Scientist: The target is a DUF1993 domain-containing protein from Penicillium.

Target sequence: MDLPSYSIYDGTFHPAKVALISLNHLLMKAEGHVNAATLLTAKLYADSKPFKFHVHQAIQKAEEMLAKLTHRPSTIFDPMQSFFEMHSTSAQVLGGLNIANRSVVTERGEDTELGIWPNGLTVSNRVEFANGVSLPNIFYHLTMVFEILCKEGVPLDEEDFNDGFLFLHHHE

Starting minibinder: QAVFSRKAHRRGGGVDGVLVLDAESFDIDDFDPGEYLDSDDPDDIEILDADIHPDPQDPDKQLADIQVRFKGRLVVITVQANAQ

Modelled complex:
């Protein structure tokens, strides 16, 4: 039987891990660049948010998703000012995603909680929030990180953006 | 220190990263990432940092988030151990 199966865990935690692993790869590429320190404040265009803002937001949104799906308060991370802080904080959130109990996520991720979010968005459960809000925001910020690095001359291609998926599906 | 290990992969095309469960305690000086990462060359593996913090989901446990450079990549190995 070759029908794909969906699980709440595989539909939320797996994509978040993919995004953070890709982010780690992009951060290492950025650190290896000749002008690495200038990348932290680089922007895609005038009046846009800098690279470090997007790194912070990708990590923070992943933590918010993780915390919400595991029924705990989200940690609020301070803005990160260095690659070291970025790696350290990303590793913490990845650790949380790695340890999360699949049964807890599956059993309680669909618990109904109707709420009005700050932008007027109403969602019926935590999984709907993860898929409709968290994951799109995580990947938006990852994309901005990727594009800022490309603009600044870091040699990247589509495989670098998809690194987390390729890593998790390589047999190593 | 005793570290119990599980290879980092899942059936159906998911790999959850490297996760070590049920350790009684964690000691970075006794930790060997080569047990969890497939490499014949010790120069392929370098521990970059380890951060130990309470497990936010289990107050009796702690997590070590171990950043490893593995064949030019950053890999996070997560160790869950008793907080004792």
């Amino acid at each position: 039987m070759d029908l794909p199966s969906y699980s709440i865990y595989d539909g939320t935690f797996h994509p978040a891990k993919v995004a953070l692993i890709s982010l780690n790869h992009l951060l290492m590429k950025a650190e290896g660049h000749v002008n690495a320190a200038t990348l932290l404040t680089a922007k895609l265009y005038a009046d846009s948010k800098p690279f470090k803002f997007h790194v912070h937001q990708a990590i923070q949104k992943a933590e918010e998703m993780l915390a919400k799906l595991t029924h705990r308060p989200s940690t609020i991370f301070d803005p990160m000012q260095s690659f070291f802080e970025m790696h350290s904080t990303s590793a913490q959130v990845l650790g949380g995603l790695n340890i999360a109990n699949r049964s807890v996520v599956t059993e309680r991720g669909e618990d109904t909680e109707l709420g009005i979010w700050p932008n007027g968005l109403t969602v019926s459960n935590r999984v709907e929030f993860a898929n409709g809000v968290s994951l799109p925001n995580i990947f938006y910020h990852l994309t901005m990180v990727f594009e800022i690095l490309c603009k600044e001359g870091v040699p990247l291609d589509e495989e670098d953006f998809n690194d987390g998926f390729l890593f998790l599906h390589h047999h190593e | 220190q005793a570290v119990f290990s599980r290879k980092a992969h899942r059936r159906g095309g998911g790999v959850d990263g490297v996760l070590v469960l049920d350790a009684e305690s964690f000691d970075i000086d006794d930790f060997d990432p080569g047990e969890y990462l497939d490499s014949d060359d010790p120069d392929d593996i370098e521990i970059l940092d380890a951060d130990i913090h309470p497990d936010p989901q289990d107050p009796d446990k702690q997590l070590a988030d171990i950043q490893v450079r593995f064949k030019g990549r950053l890999v996070v190995i997560t160790v869950q151990a008793n907080a004792q």

Colleague: All structures and binding outcomes here are computational predictions, and none has been measured.

Scientist: What does F70L do? Binder F70, on strand 4, has no stable contact with the target.

Colleague: Predicted binding is about the same, so the starting design remains the incumbent. Leucine makes no lasting contact either, which probably explains the tolerance.

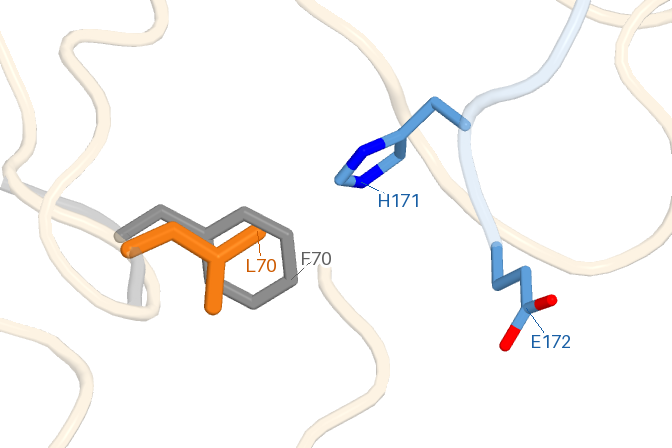
F70L, with the old side chain in gray, the new one in orange, and target H171 and E172 in blue. The close-ups each come from a single predicted structure, whose polar contacts are dashed; the text goes by what most predictions agree on, which may be fewer bonds.

Scientist: And L21T, on strand 2, where the leucine grazes target I99?

Colleague: That is a predicted loss, and the variant has no reliable placement on the target. So faint a contact hardly explains it, though leucine may help support the binder's fold.

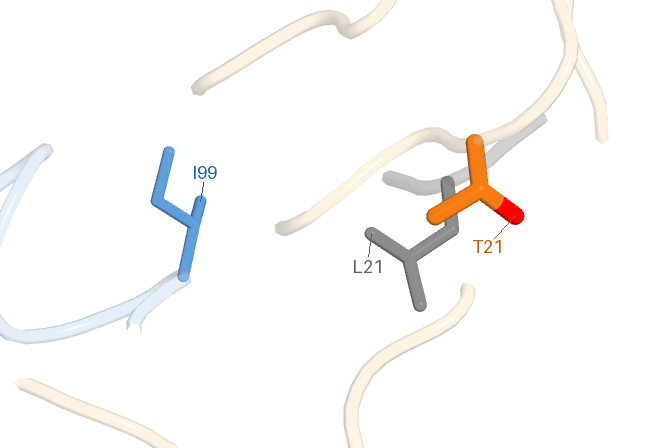
L21T with target I99.

Scientist: Binder V75, on strand 5, rests against target F167. How does V75M fare?

Colleague: It brings a predicted loss, leaving the binding position uncertain. Compact, strand-favoring valine may fit beside that ring better than long, flexible methionine.

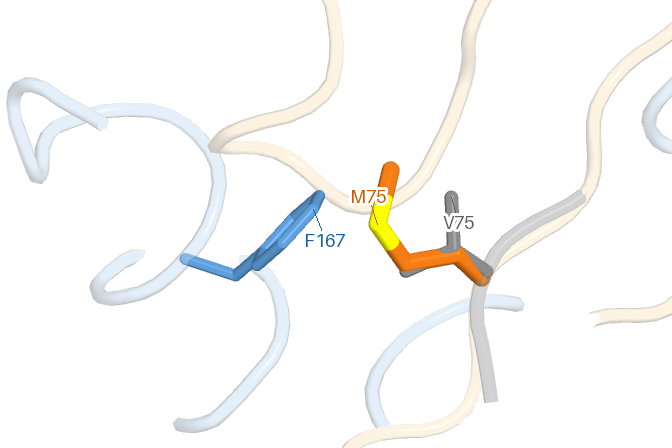
V75M laid onto the earlier design's pose, with target F167.

Scientist: On the same strand, R73 forms a salt bridge with target D163 and lies against target F167. What about R73Y?

Colleague: A loss is predicted, with no convincing complex. Tyrosine could in principle sit against a phenylalanine, but it cannot replace the charge pairing, which is the likely cost.

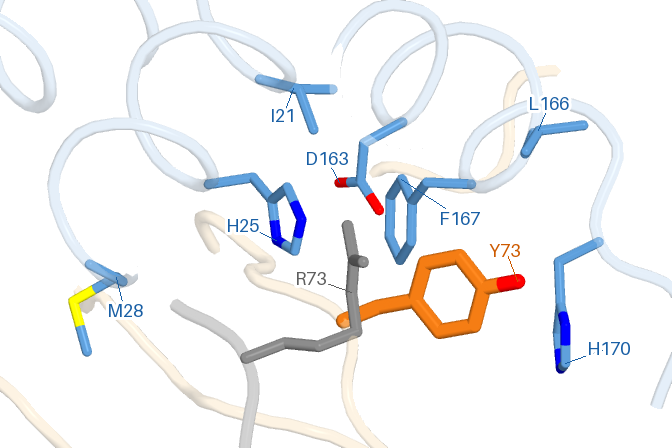
R73Y among target residues including M28, D163 and F167.

Scientist: What happens with Q57M, in a binder loop that touches target T70?

Colleague: This mutation gives a predicted loss and no dependable pose. Polar glutamine may suit the loop better, but the contacts offer no clear explanation.

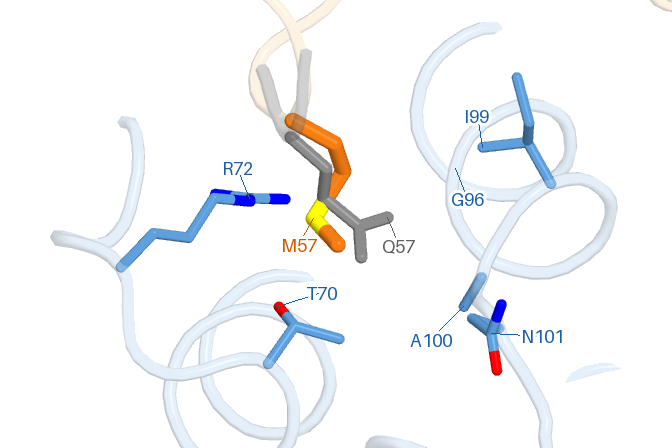
Q57M with target residues including T70, R72 and I99.

Scientist: Binder D51, on strand 3, just brushes target Q92. What does D51N do?

Colleague: It yields a predicted gain and becomes the incumbent. Asparagine keeps the same marginal contact, so the contacts don't account for the result. Removing a negative charge while keeping the shape may help here.

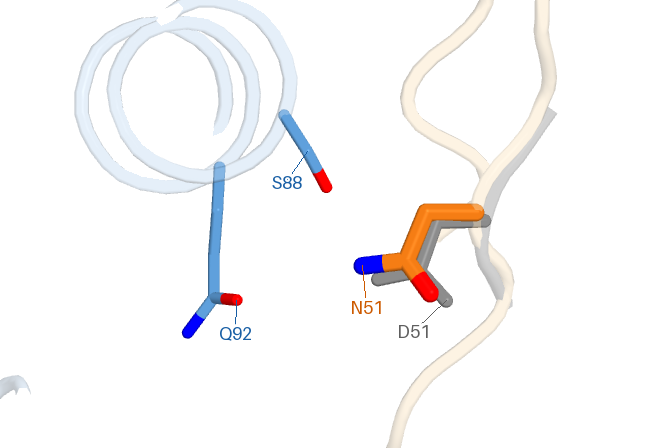
D51N with target S88 and Q92.

Scientist: Nearby on strand 3, D49 sits against target F84. What if D49F is added?

Colleague: The result is a predicted gain, so the incumbent now carries D51N and D49F. The ring lies across target F84, H87, S88 and A91, and probably covers that helix face better than a charged aspartate, which is costly to bury. Binder N51 also gains a hydrogen bond to target S88, while binder Q67 loses its close packing with target H87 and A91.

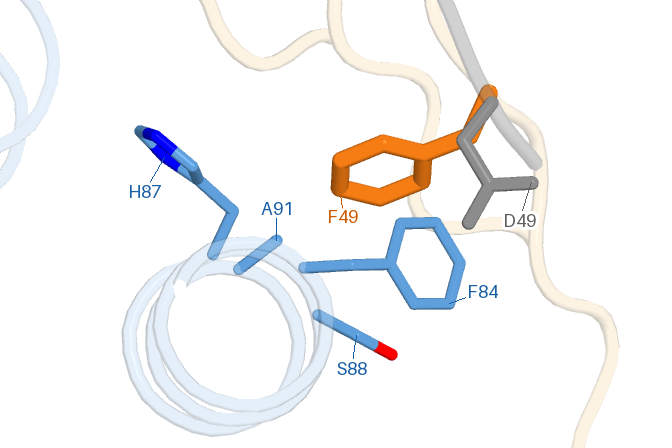
D49F with target F84, H87, S88 and A91.

Scientist: How about D65V, on strand 4? The aspartate contacts target A91 and Q92.

Colleague: That comes out as a predicted loss and is dropped. Valine keeps the contact with A91 but gives up Q92, suggesting that a polar side chain better suits the spot beside that glutamine.

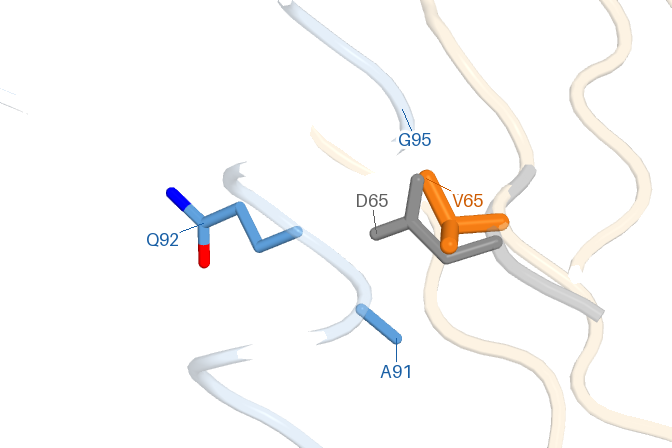
D65V with target A91, Q92 and G95.

Scientist: Binder L74, on strand 5, nestles against target N24 and M28. What comes of L74K?

Colleague: A large predicted loss, with no trustworthy arrangement of the two chains. Lysine probably puts a charge where the methionine favors a broad nonpolar surface.

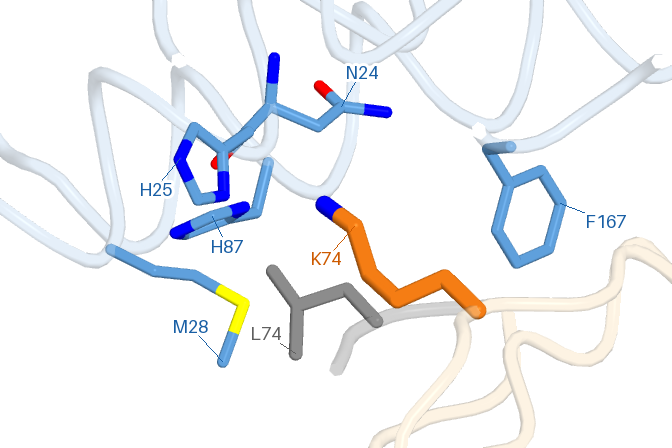
L74K with target residues including N24, M28 and H87.

Scientist: And R11V, in a loop where the arginine only skims target H171?

Colleague: Predicted binding is essentially unchanged, and the incumbent stays. Valine finds no consistent partner, and the arginine's light touch apparently contributes little.

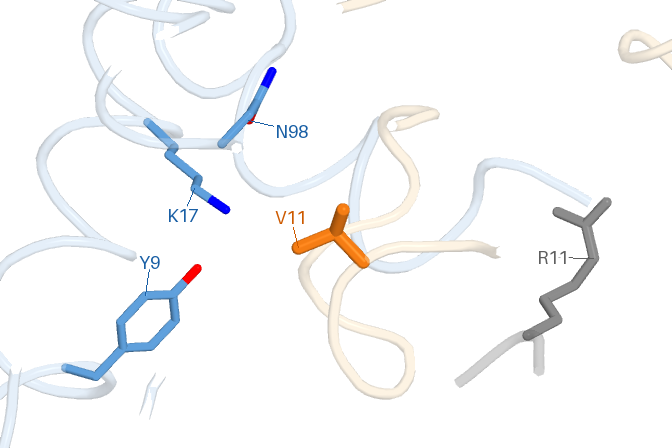
R11V, with the old binder laid onto the new pose, and target Y9, K17 and N98.

Scientist: Binder Q67, on strand 4, now has only a glancing contact with target H87. How does Q67K do?

Colleague: It shows a large predicted loss. Yet the lysine hydrogen-bonds to target N24 and H87, including the latter's backbone, and lies against that histidine. Those contacts don't explain the outcome. Perhaps burying a charge without an acidic partner costs more than the bonds repay.

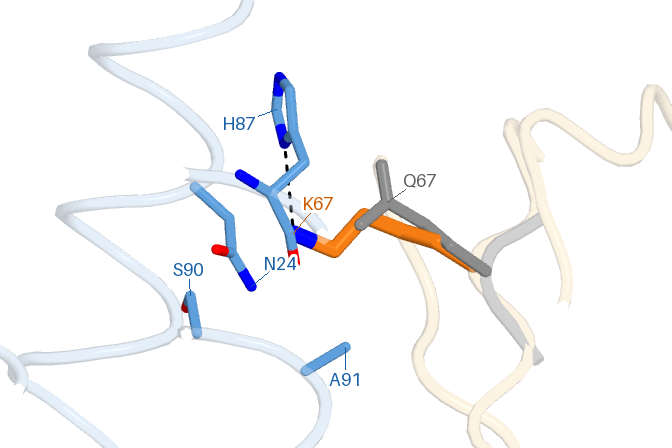
Q67K with target N24, H87, S90 and A91.

Scientist: What about G14D? That loop glycine has no persistent target contact.

Colleague: Neither a gain nor a loss is predicted, so glycine stays. Aspartate doesn't engage the target either, and its charge presumably remains in water.

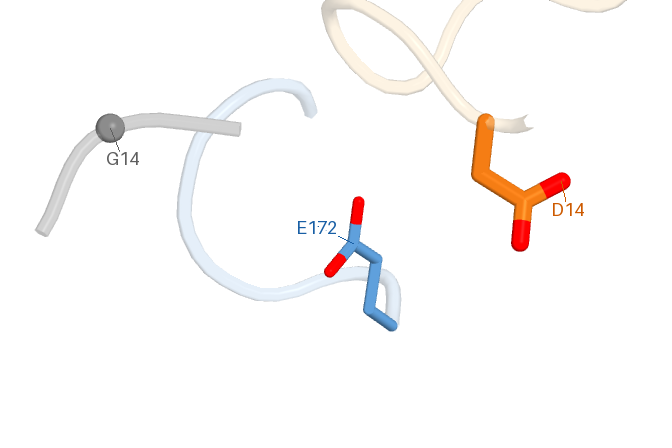
G14D, with the old binder laid onto the new pose, and target E172.

Scientist: Binder A8 is also in a loop, without a regular target partner. What does A8L change?

Colleague: The prediction is roughly level, and the mutation isn't kept. Leucine forms no stable contact, so its added nonpolar surface seems to go unused.

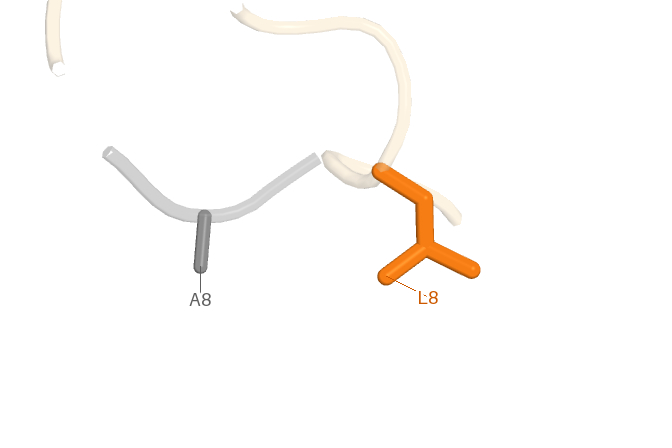
A8L, with the old binder laid onto the new pose and no target residue close enough to draw.

Scientist: On strand 4, L63 leans on target I99. How does L63M compare?

Colleague: It about ties in predicted binding, so leucine remains. Methionine reaches target G95 as well as I99, and binder T78 gains packing against target N98, but binder H53 loses its contact with target Q92. These changes may cancel out.

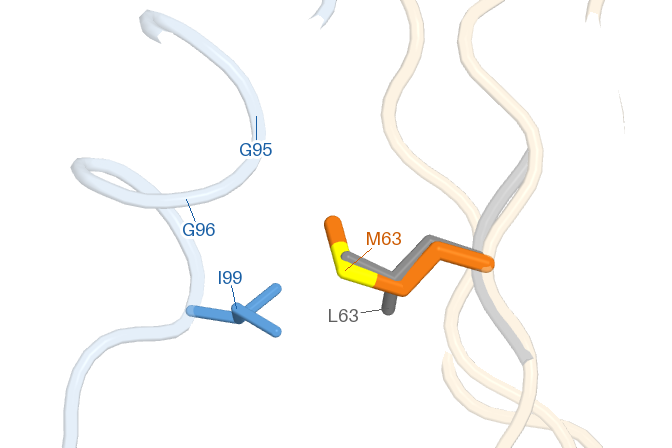
L63M with target G95, G96 and I99.

Scientist: What about L74Y, replacing the strand 5 leucine that meets target N24 and M28?

Colleague: A predicted gain makes this variant the incumbent. Tyrosine keeps both contacts, reaches target H87 and hydrogen-bonds to target E31, while binder Q67 gains a hydrogen bond to target N24. Unlike lysine, it offers a broad ring with an uncharged polar tip, which probably suits this mixed surface.

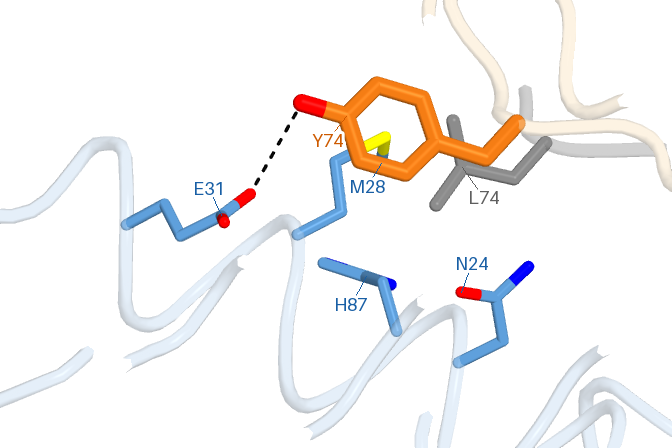
L74Y with target N24, M28, E31 and H87.

Scientist: Which design is best overall?

Colleague: The one combining D49F, D51N and L74Y. It shows a large predicted gain over the start, and its interface is modelled with confidence.

Final sequence: QAVFSRKAHRRGGGVDGVLVLDAESFDIDDFDPGEYLDSDDPDDIEILFANIHPDPQDPDKQLADIQVRFKGRYVVITVQANAQ

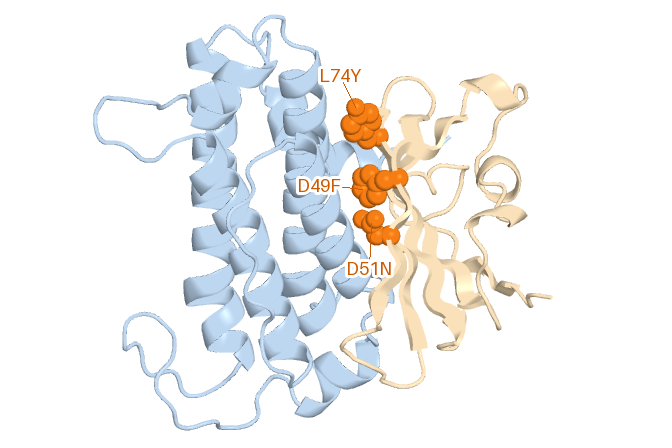
The final complex, with the target in pale blue, the binder in pale orange and the side chains that differ from the start as orange spheres.

Scientist: So what does this target want from a binder?

Colleague: The predictions favor strands laid against its helices, with aromatic side chains at two positions. Binder F49 covers target F84, H87, S88 and A91, and binder Y74 meets target N24, M28 and H87 while bonding to E31. Neutral amides suit binder positions 51 and 67, which hydrogen-bond to target S88 and N24, respectively.

They also favor keeping binder R73 for its salt bridge to target D163, and polar D65 beside target Q92. Binder L63 against target I99, V76 against target A91 and L94, and T78 bonded to target N98 extend the modelled interface, though V76 and T78 are untested by mutation.

The predictions argue most strongly against lysine at binder positions 67 and 74, and also disfavor L21T, Q57M, D65V, R73Y and V75M. The mutations at binder positions 8, 11, 14 and 70, which have little or no target contact, leave predicted binding about where it is.